# Fitting a nanobody to a mixed nonpolar and acidic surface on Immunity protein 74

A surface that mixes hydrocarbon with charge makes competing demands on a binder. Covering nonpolar side chains releases water favorably, whereas covering a carboxylate or a backbone carbonyl is costly unless a new partner replaces that water. Immunity protein 74 from Beijerinckiaceae poses this problem at a largely helical site, where methionine and leucines lie beside glutamine, acidic residues and stretches of loop.

The target sequence, which may represent one domain of the protein, is: MTRKRGDRPEVALTEGAIRVSWKGKVRTILPSAKPPDAEDEADFFVDLDDVVCWDPPDDDAEIEMDELQRILEAIDEAFERMGLVVAYE

The starting binder is a nanobody (VHH): QLQLVESGGGLVQAGGSMRLSCAASGSFSGSIMGWHRQAPGKQRELVAAILSGKIDYDDSVKGRFTISRDNTKNTVYLQMNSLKVEDTAVYYCARKDFRNPIQTYWGQGTQVTVSS

Predicted structure:
Amino acid sequence: MTRKRGDRPEVALTEGAIRVSWKGKVRTILPSAKPPDAEDEADFFVDLDDVVCWDPPDDDAEIEMDELQRILEAIDEAFERMGLVVAYE
Amino acid sequence: QLQLVESGGGLVQAGGSMRLSCAASGSFSGSIMGWHRQAPGKQRELVAAILSGKIDYDDSVKGRFTISRDNTKNTVYLQMNSLKVEDTAVYYCARKDFRNPIQTYWGQGTQVTVSS
């Protein structure tokens, strides 16, 4: 299914980071360390508490609660397509 | 499989305080956790929601209620201060996961009664 740009988050893995593009804004998510009590292996760990605002120049705008859920869904789908595992902490 | 168990409700005098707890049977990372309430003869309405550090409150409870979470205990809390008779309702814990966004999971509810 083909959609217009900007009506959903777009996700890419670049230079060891997740890059999310949506609504003309970007959020870069760096991998976090594997938690010491994590039982499962993953190719990427996301610390949700670090995902607060968009990247500059939009860093005075917070990522809204429903936006974050849409972003997580898009990240999950992108990792699935690549055969990689992402964990959310 | 997914279970939400509320506790902490009861009878309280107006102006008093009460803390509700919601224990989840598993991790809720990435889930919107929330409290809703339903007064007699009214529709269920959102009170507060939390996803990670992001918090929303209904205007009627801002400054009086505080939602918080403890991920190590898989528990969400609602601290209710300066309670009013109008806060009387059954309070429900709610969970909405990003992998199943059309489904909301509900607890059984806990009664809060505020007497004048």

Numbering runs sequentially along each chain and follows no antibody convention. All structures and binding effects described here are computed, and none has been measured.

In the starting model, binder Ile32 in CDR1 rests against target Met65 and Gln69. In CDR2, Leu51 covers target Met65 and Leu68, Ser52 hydrogen-bonds to target Asp49, and Lys54 reaches the target's loop backbone. In CDR3, Phe98 lies across target Gln69, Leu72, Glu73, Asp76 and Tyr88, while Arg99 forms a salt bridge with target Asp76.

Every mutation is in the binder. Each variant is built from, and compared with, the best design so far, called the parent.

## Lys54→Ile and Phe98→Tyr

Combining Lys54→Ile with Phe98→Tyr is predicted to impair binding severely. In the parent, Lys54 hydrogen-bonds to the backbone of target Val51, Val52 and Ile63. An isoleucine side chain cannot do this, and tyrosine adds a hydroxyl to a closely surrounded ring. The variant cannot be placed reliably on the target, however, so neither change can be singled out.

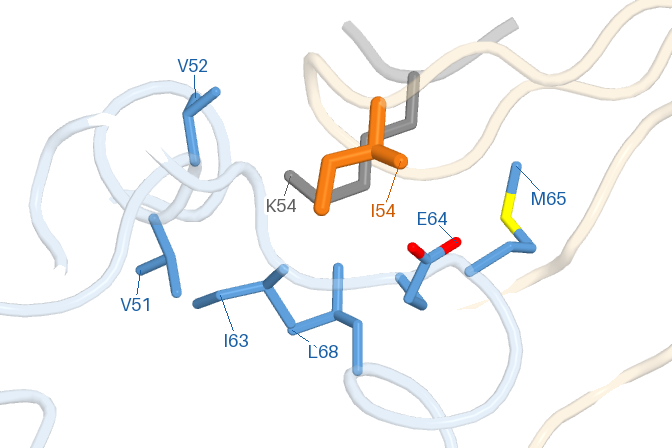
Lys54→Ile near target Val51, Val52 and Ile63, with the old side chain in gray, the new one in orange and target residues in blue. These views use one predicted model apiece and draw its polar contacts as dashes; the text follows the consensus of the predictions, so the two can differ.

## Gly53→Arg, Lys54→Ile and Phe98→Tyr

The variant carrying Gly53→Arg, Lys54→Ile and Phe98→Tyr greatly underperforms in silico. Binder Gly53 only grazes target Asp49, a plausible partner for arginine. Yet adding arginine does not rescue the other two mutations, and the binding geometry remains uncertain.

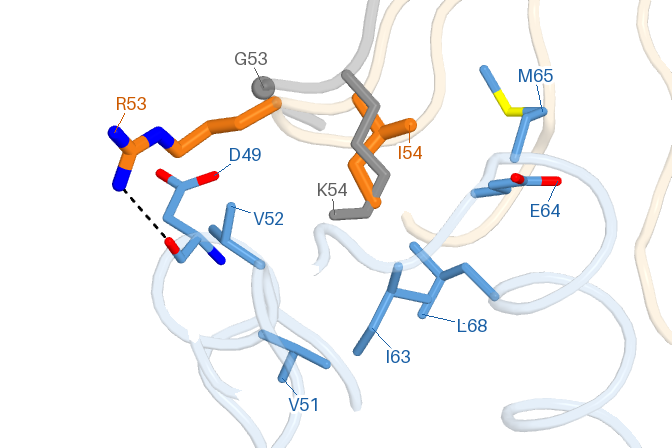
Gly53→Arg and Lys54→Ile beside target Asp49, Val52 and Ile63.

## Ile50→Tyr, Leu51→Lys and Asp56→Phe

Together, Ile50→Tyr, Leu51→Lys and Asp56→Phe in CDR2 are predicted to destabilize the complex greatly. Binder Ile50 and Asp56 lie at the fringe of target Met65, while Leu51 sits directly against it and target Leu68. Placing a charge on this nonpolar patch may be costly, as may the added rings, but no dependable structure emerges to distinguish these explanations.

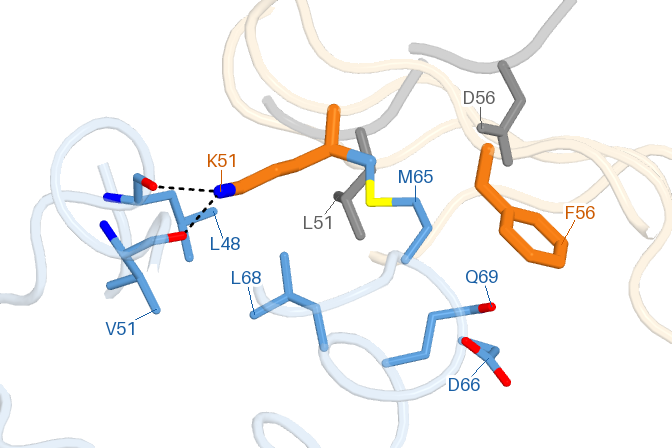
Leu51→Lys and Asp56→Phe with target Met65, Leu68 and their neighbors.

## Leu51→Lys and Phe98→Val

With Leu51→Lys and Phe98→Val, the nanobody is far less likely to bind, by the model. Lysine again replaces a nonpolar contact, and valine is probably too short to span target Leu72 and Tyr88 as phenylalanine does. Both readings rest on the parent, because the variant finds no convincing placement.

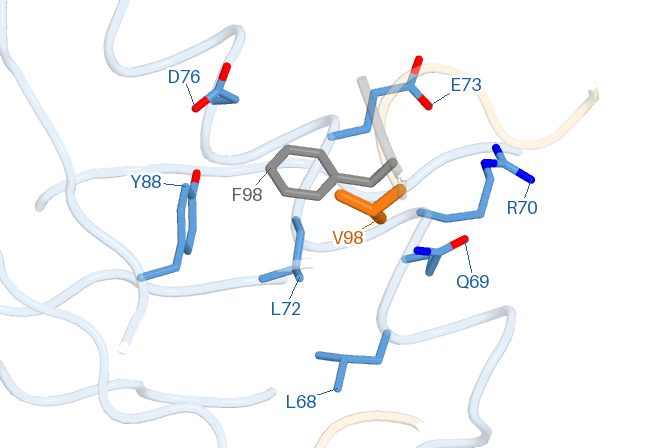
Phe98→Val, overlaid on the parent's pose, near target Gln69, Leu72 and Tyr88.

## Ile55→Thr

On its own, Ile55→Thr in CDR2 is predicted to impair binding. Either side chain makes only marginal contact with target Met65, but the backbone of binder Gly30 loses its hydrogen bond to target Gln69. This suggests an indirect effect on how the loops sit.

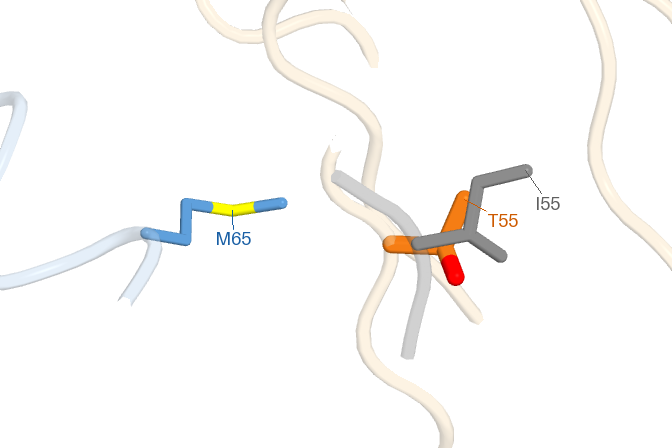
Ile55→Thr beside target Met65.

## Ala49→Ile, Lys96→Ser and Phe98→Leu

The combination of Ala49→Ile, Lys96→Ser and Phe98→Leu underperforms by a wide margin in silico. In the parent, binder Ala49 touches target Met65, and the backbone of binder Lys96 bonds to target Gln69. Added bulk, lost charge and a missing aromatic ring could each contribute, and the predicted arrangement is too uncertain to separate them.

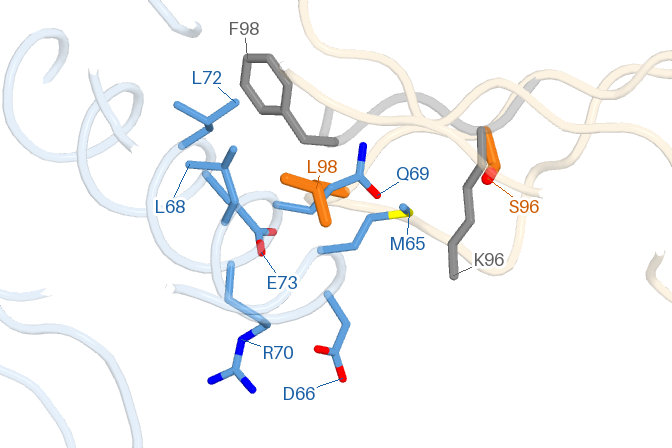
Lys96→Ser and Phe98→Leu, overlaid on the parent's pose, near target Gln69, Leu72 and Glu73.

## Ile32→Val and Ile55→Val

Shortening two side chains through Ile32→Val and Ile55→Val is predicted to destabilize the complex. Binder Val32 still meets target Met65 and Gln69, and Val55 remains peripheral, so their own contacts explain little. The bond from binder Gly30 to target Gln69 again disappears, perhaps reflecting a shift in the loops.

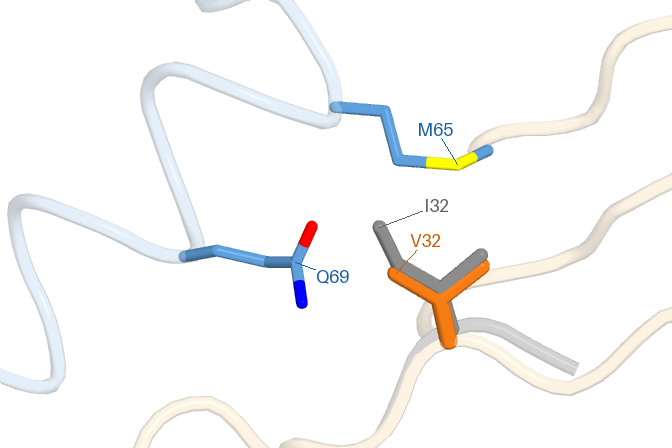
Ile32→Val against target Met65 and Gln69.

## Ser52→Arg and Phe98→Leu

Pairing Ser52→Arg with Phe98→Leu makes binding much less likely, by the model. Binder Ser52 fits against target Leu48 and bonds to both the side chain and backbone of target Asp49. Arginine offers a complementary charge but may be too large, while leucine lacks the flat face of binder Phe98. Without a trustworthy structure, these remain inferences.

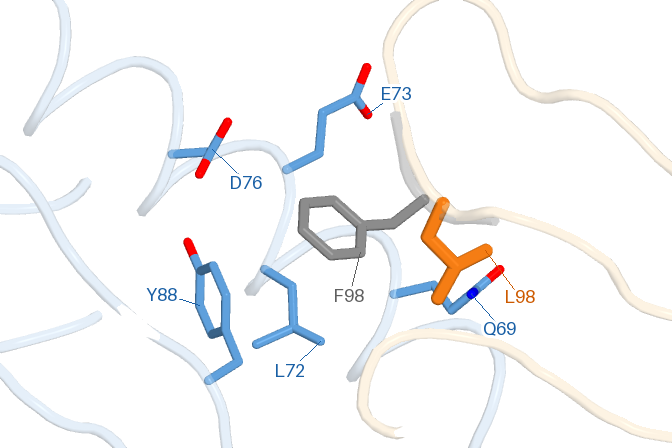
Phe98→Leu, overlaid on the parent's pose, near target Leu72, Asp76 and Tyr88.

## Phe98→Tyr

Taken alone, Phe98→Tyr underperforms the parent in silico. The tyrosine gains a hydrogen bond to target Gln69 and stays against Leu72 and Tyr88, but loses the ring's contacts with Glu73 and Asp76. Binder Lys54 also loses its bond to the backbone of target Val52. In this parent, still the starting design, the new bond apparently fails to repay those losses.

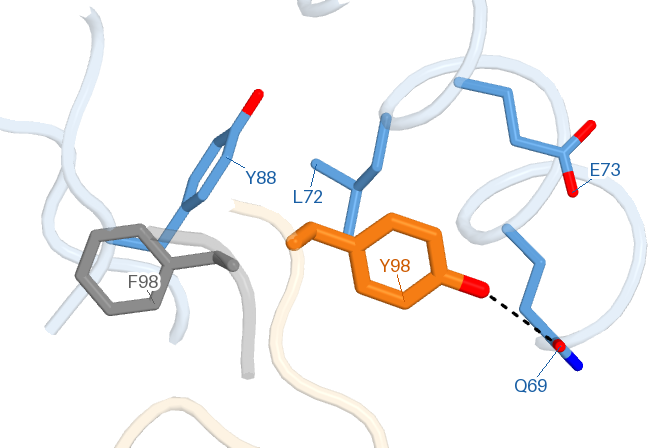
Phe98→Tyr near target Gln69, Leu72 and Tyr88, with the parent overlaid on the variant's pose.

## Ser52→Gly, Lys54→Ile and Asn100→Ile

Introducing Ser52→Gly, Lys54→Ile and Asn100→Ile is predicted to improve binding, and this variant becomes the parent. The hydrogen bonds of binder Ser52 and Lys54 vanish, and Ile54 lies against target Val52, Ile63, Met65 and Leu68. Binder position 100, in CDR3, has no persistent contact before or after. Elsewhere, binder Gly30 loses its bond to target Gln69, and Phe98 withdraws from target Asp76 and Tyr88.

These losses do not readily explain a gain. Isoleucine may cover the nonpolar patch without the cost of burying a charge, but its earlier poor results alongside Tyr98 suggest that any benefit depends on the accompanying residues.

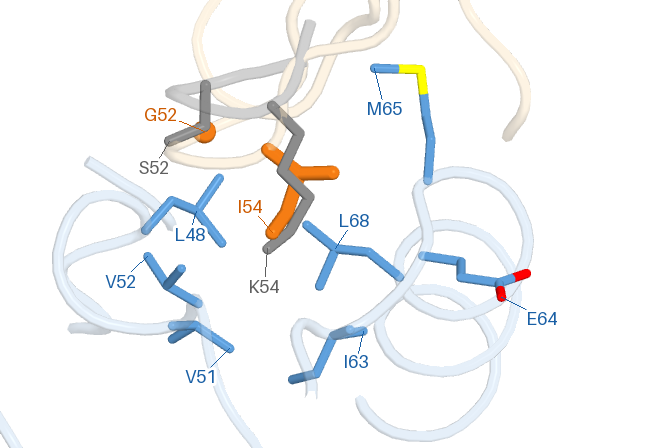
Ser52→Gly and Lys54→Ile among target Leu48, Val52, Ile63, Met65 and Leu68.

## Ile32→Glu

The CDR1 mutation Ile32→Glu is predicted to stabilize the complex and is carried forward. Glutamate exchanges isoleucine's contacts with target Met65 and Gln69 for a hydrogen bond to Gln69, whose amide is a suitable donor for a carboxylate. Binder Lys96 gains a salt bridge with target Glu73, binder Ser29 turns its contact with target Glu89 into a hydrogen bond, and Phe98 regains target Tyr88. The benefit may therefore be spread across the interface.

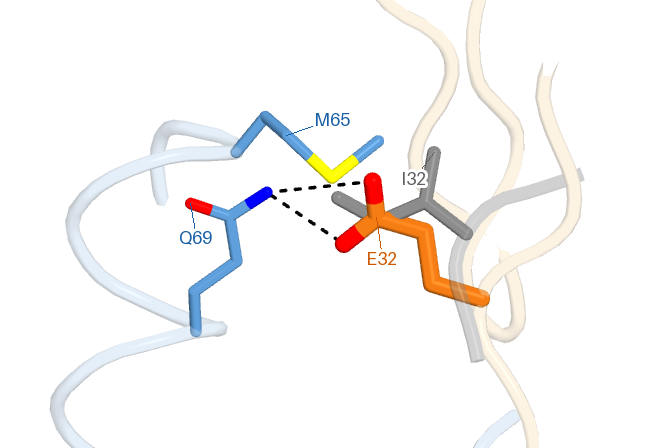
Ile32→Glu beside target Met65 and Gln69.

## Gly52→Asp, Ile54→Val and Ile55→Val

Making Gly52→Asp, Ile54→Val and Ile55→Val together is predicted to impair binding sharply. Binder Gly52 lies near target Leu48 and Asp49, where aspartate could bring crowding and charge repulsion. Valine at binder position 54 would also offer less surface to target Val52, Met65 and Leu68. The model yields no reliable complex in which to check either idea.

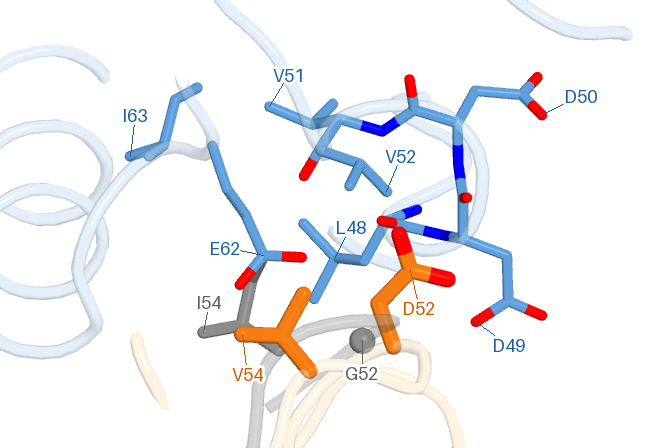
Gly52→Asp and Ile54→Val, overlaid on the parent's pose, near target Leu48, Asp49 and Val52.

## Gly53→Arg

As a single mutation, Gly53→Arg outperforms the parent in silico and is retained. Where glycine only skims the surface, arginine lies along target Asp49 and Val52 and hydrogen-bonds to the Asp49 backbone. No salt bridge appears, so reach and hydrogen bonding are the more direct explanation. The same mutation belonged to a much poorer variant earlier, which shows how a combination can conceal a useful change.

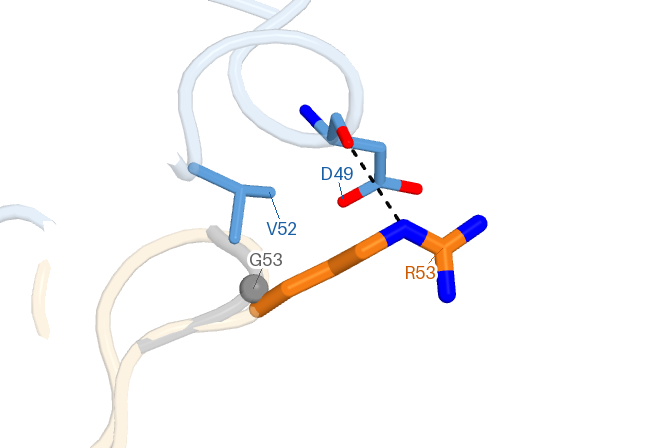
Gly53→Arg beside target Asp49 and Val52.

## Phe28→Ile and Phe98→Tyr

With Phe28→Ile and Phe98→Tyr, the nanobody is more likely to bind, by the model, and both mutations pass into the parent. Binder position 28, in CDR1, makes no lasting target contact in either form. Tyr98 keeps the ring's contacts with target Gln69, Leu72, Glu73 and Tyr88.

Binder Arg99 gains a salt bridge with target Asp40, and Ile100 reaches target Glu80 while losing a backbone bond to Asp76. Binder Ile54 loses contact with target Glu62. Since tyrosine alone underperformed earlier, the gain could arise from Ile28, from the altered surroundings, or from both.

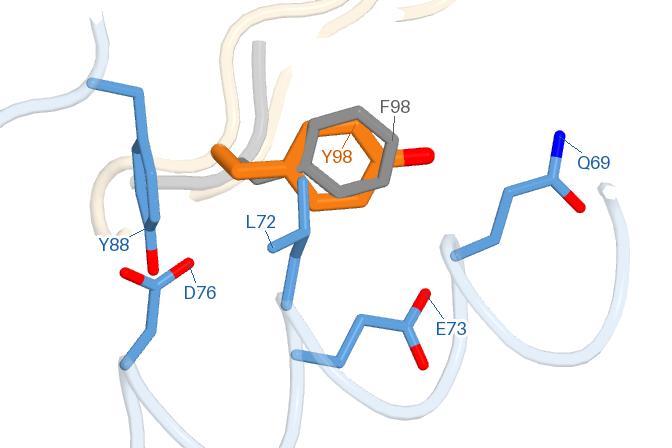
Phe98→Tyr among target Gln69, Leu72, Glu73 and Tyr88.

## Arg53→Asn, Ile54→Arg and Ile100→Asn

The set Arg53→Asn, Ile54→Arg and Ile100→Asn is predicted to destabilize the complex markedly. Binder Asn53 scarcely reaches target Asp49 and Val52. Arg54 recovers the bonds that lysine once made to the backbone of target Val51, Val52 and Ile63. Binder Asn100 bonds through its backbone to target Asp76 and keeps Glu80, but leaves Glu77. The added hydrogen bonds seem insufficient to offset the lost contacts and the likely cost of burying polar groups.

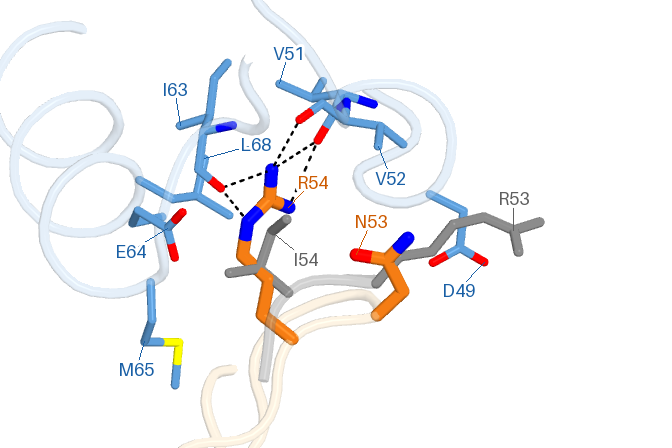
Arg53→Asn and Ile54→Arg near target Asp49, Val51, Val52 and Ile63.

## Glu32→Ser

The Glu32→Ser variant heavily underperforms in silico. Serine loses the hydrogen bond to target Gln69 and hardly contacts it, while binder Ile100 parts from target Glu80. Polarity alone appears inadequate here, probably because the side chain must also reach its partner.

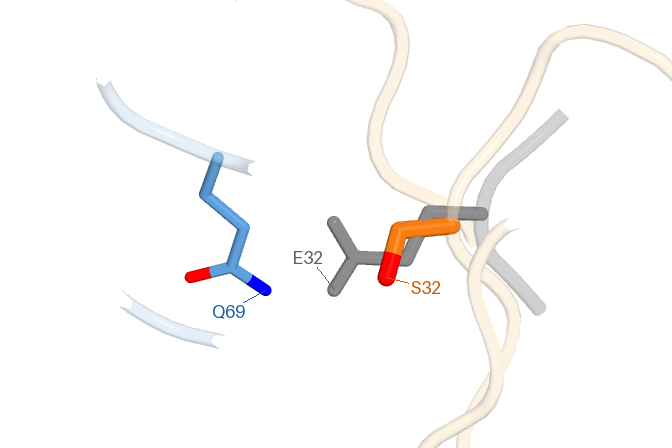
Glu32→Ser beside target Gln69.

## Gly52→Met and Ile55→Met

Installing Gly52→Met and Ile55→Met leaves the nanobody far less likely to bind, by the model. In the parent, Gly52 lightly contacts target Leu48 and Asp49, and Ile55 brushes target Met65. Methionines might crowd the interface or reshape CDR2, but the variant has no well-defined placement to show which.

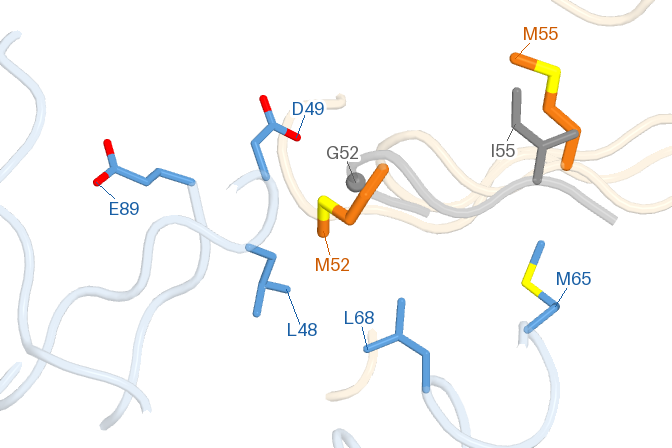
Gly52→Met and Ile55→Met with target Leu48, Asp49 and Met65.

## The accumulated mutations

The best design carries Phe28→Ile, Ile32→Glu, Ser52→Gly, Gly53→Arg, Lys54→Ile, Phe98→Tyr and Asn100→Ile. It far outperforms the starting nanobody in silico, and its interface is predicted with confidence.

Its sequence is: QLQLVESGGGLVQAGGSMRLSCAASGSISGSEMGWHRQAPGKQRELVAAILGRIIDYDDSVKGRFTISRDNTKNTVYLQMNSLKVEDTAVYYCARKDYRIPIQTYWGQGTQVTVSS

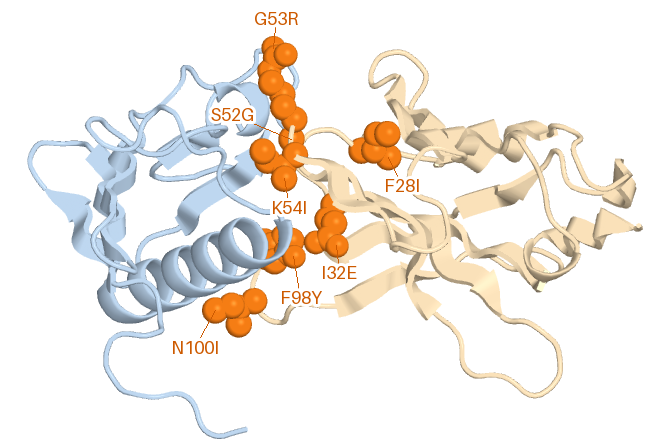
The whole final complex, with the target in pale blue, the binder in pale orange and side chains that differ from the start as orange spheres.

## What the target asks of a binder

The predictions favor nonpolar side chains at binder positions 51 and 54, where leucine and isoleucine together cover target Val52, Met65, Leu68 and Leu72. They also favor an aromatic ring at position 98, spanning target Gln69, Leu72, Glu73 and Tyr88, with the choice of phenylalanine or tyrosine depending on the rest of the binder.

Around this core, the favored polar residues have long reach. Binder Glu32 bonds to target Gln69 and binder Arg53 to the backbone of target Asp49, and single mutations support both choices. The acidic rim is met by binder Lys96 and Arg99, paired with target Glu73 and Asp40 respectively, and by binder Ile100 along target Asp76, Glu77 and Glu80, although no variant isolates these contributions.

The predictions argue against serine at binder position 32 and against replacing Ile55, despite its marginal contact. On evidence from combined mutations only, they also disfavor lysine at 51, large or acidic residues at 52, arginine in place of Ile54, and loss of the ring at 98. Additional hydrogen bonds alone do not ensure better predicted binding, so each should be weighed against the contacts it displaces.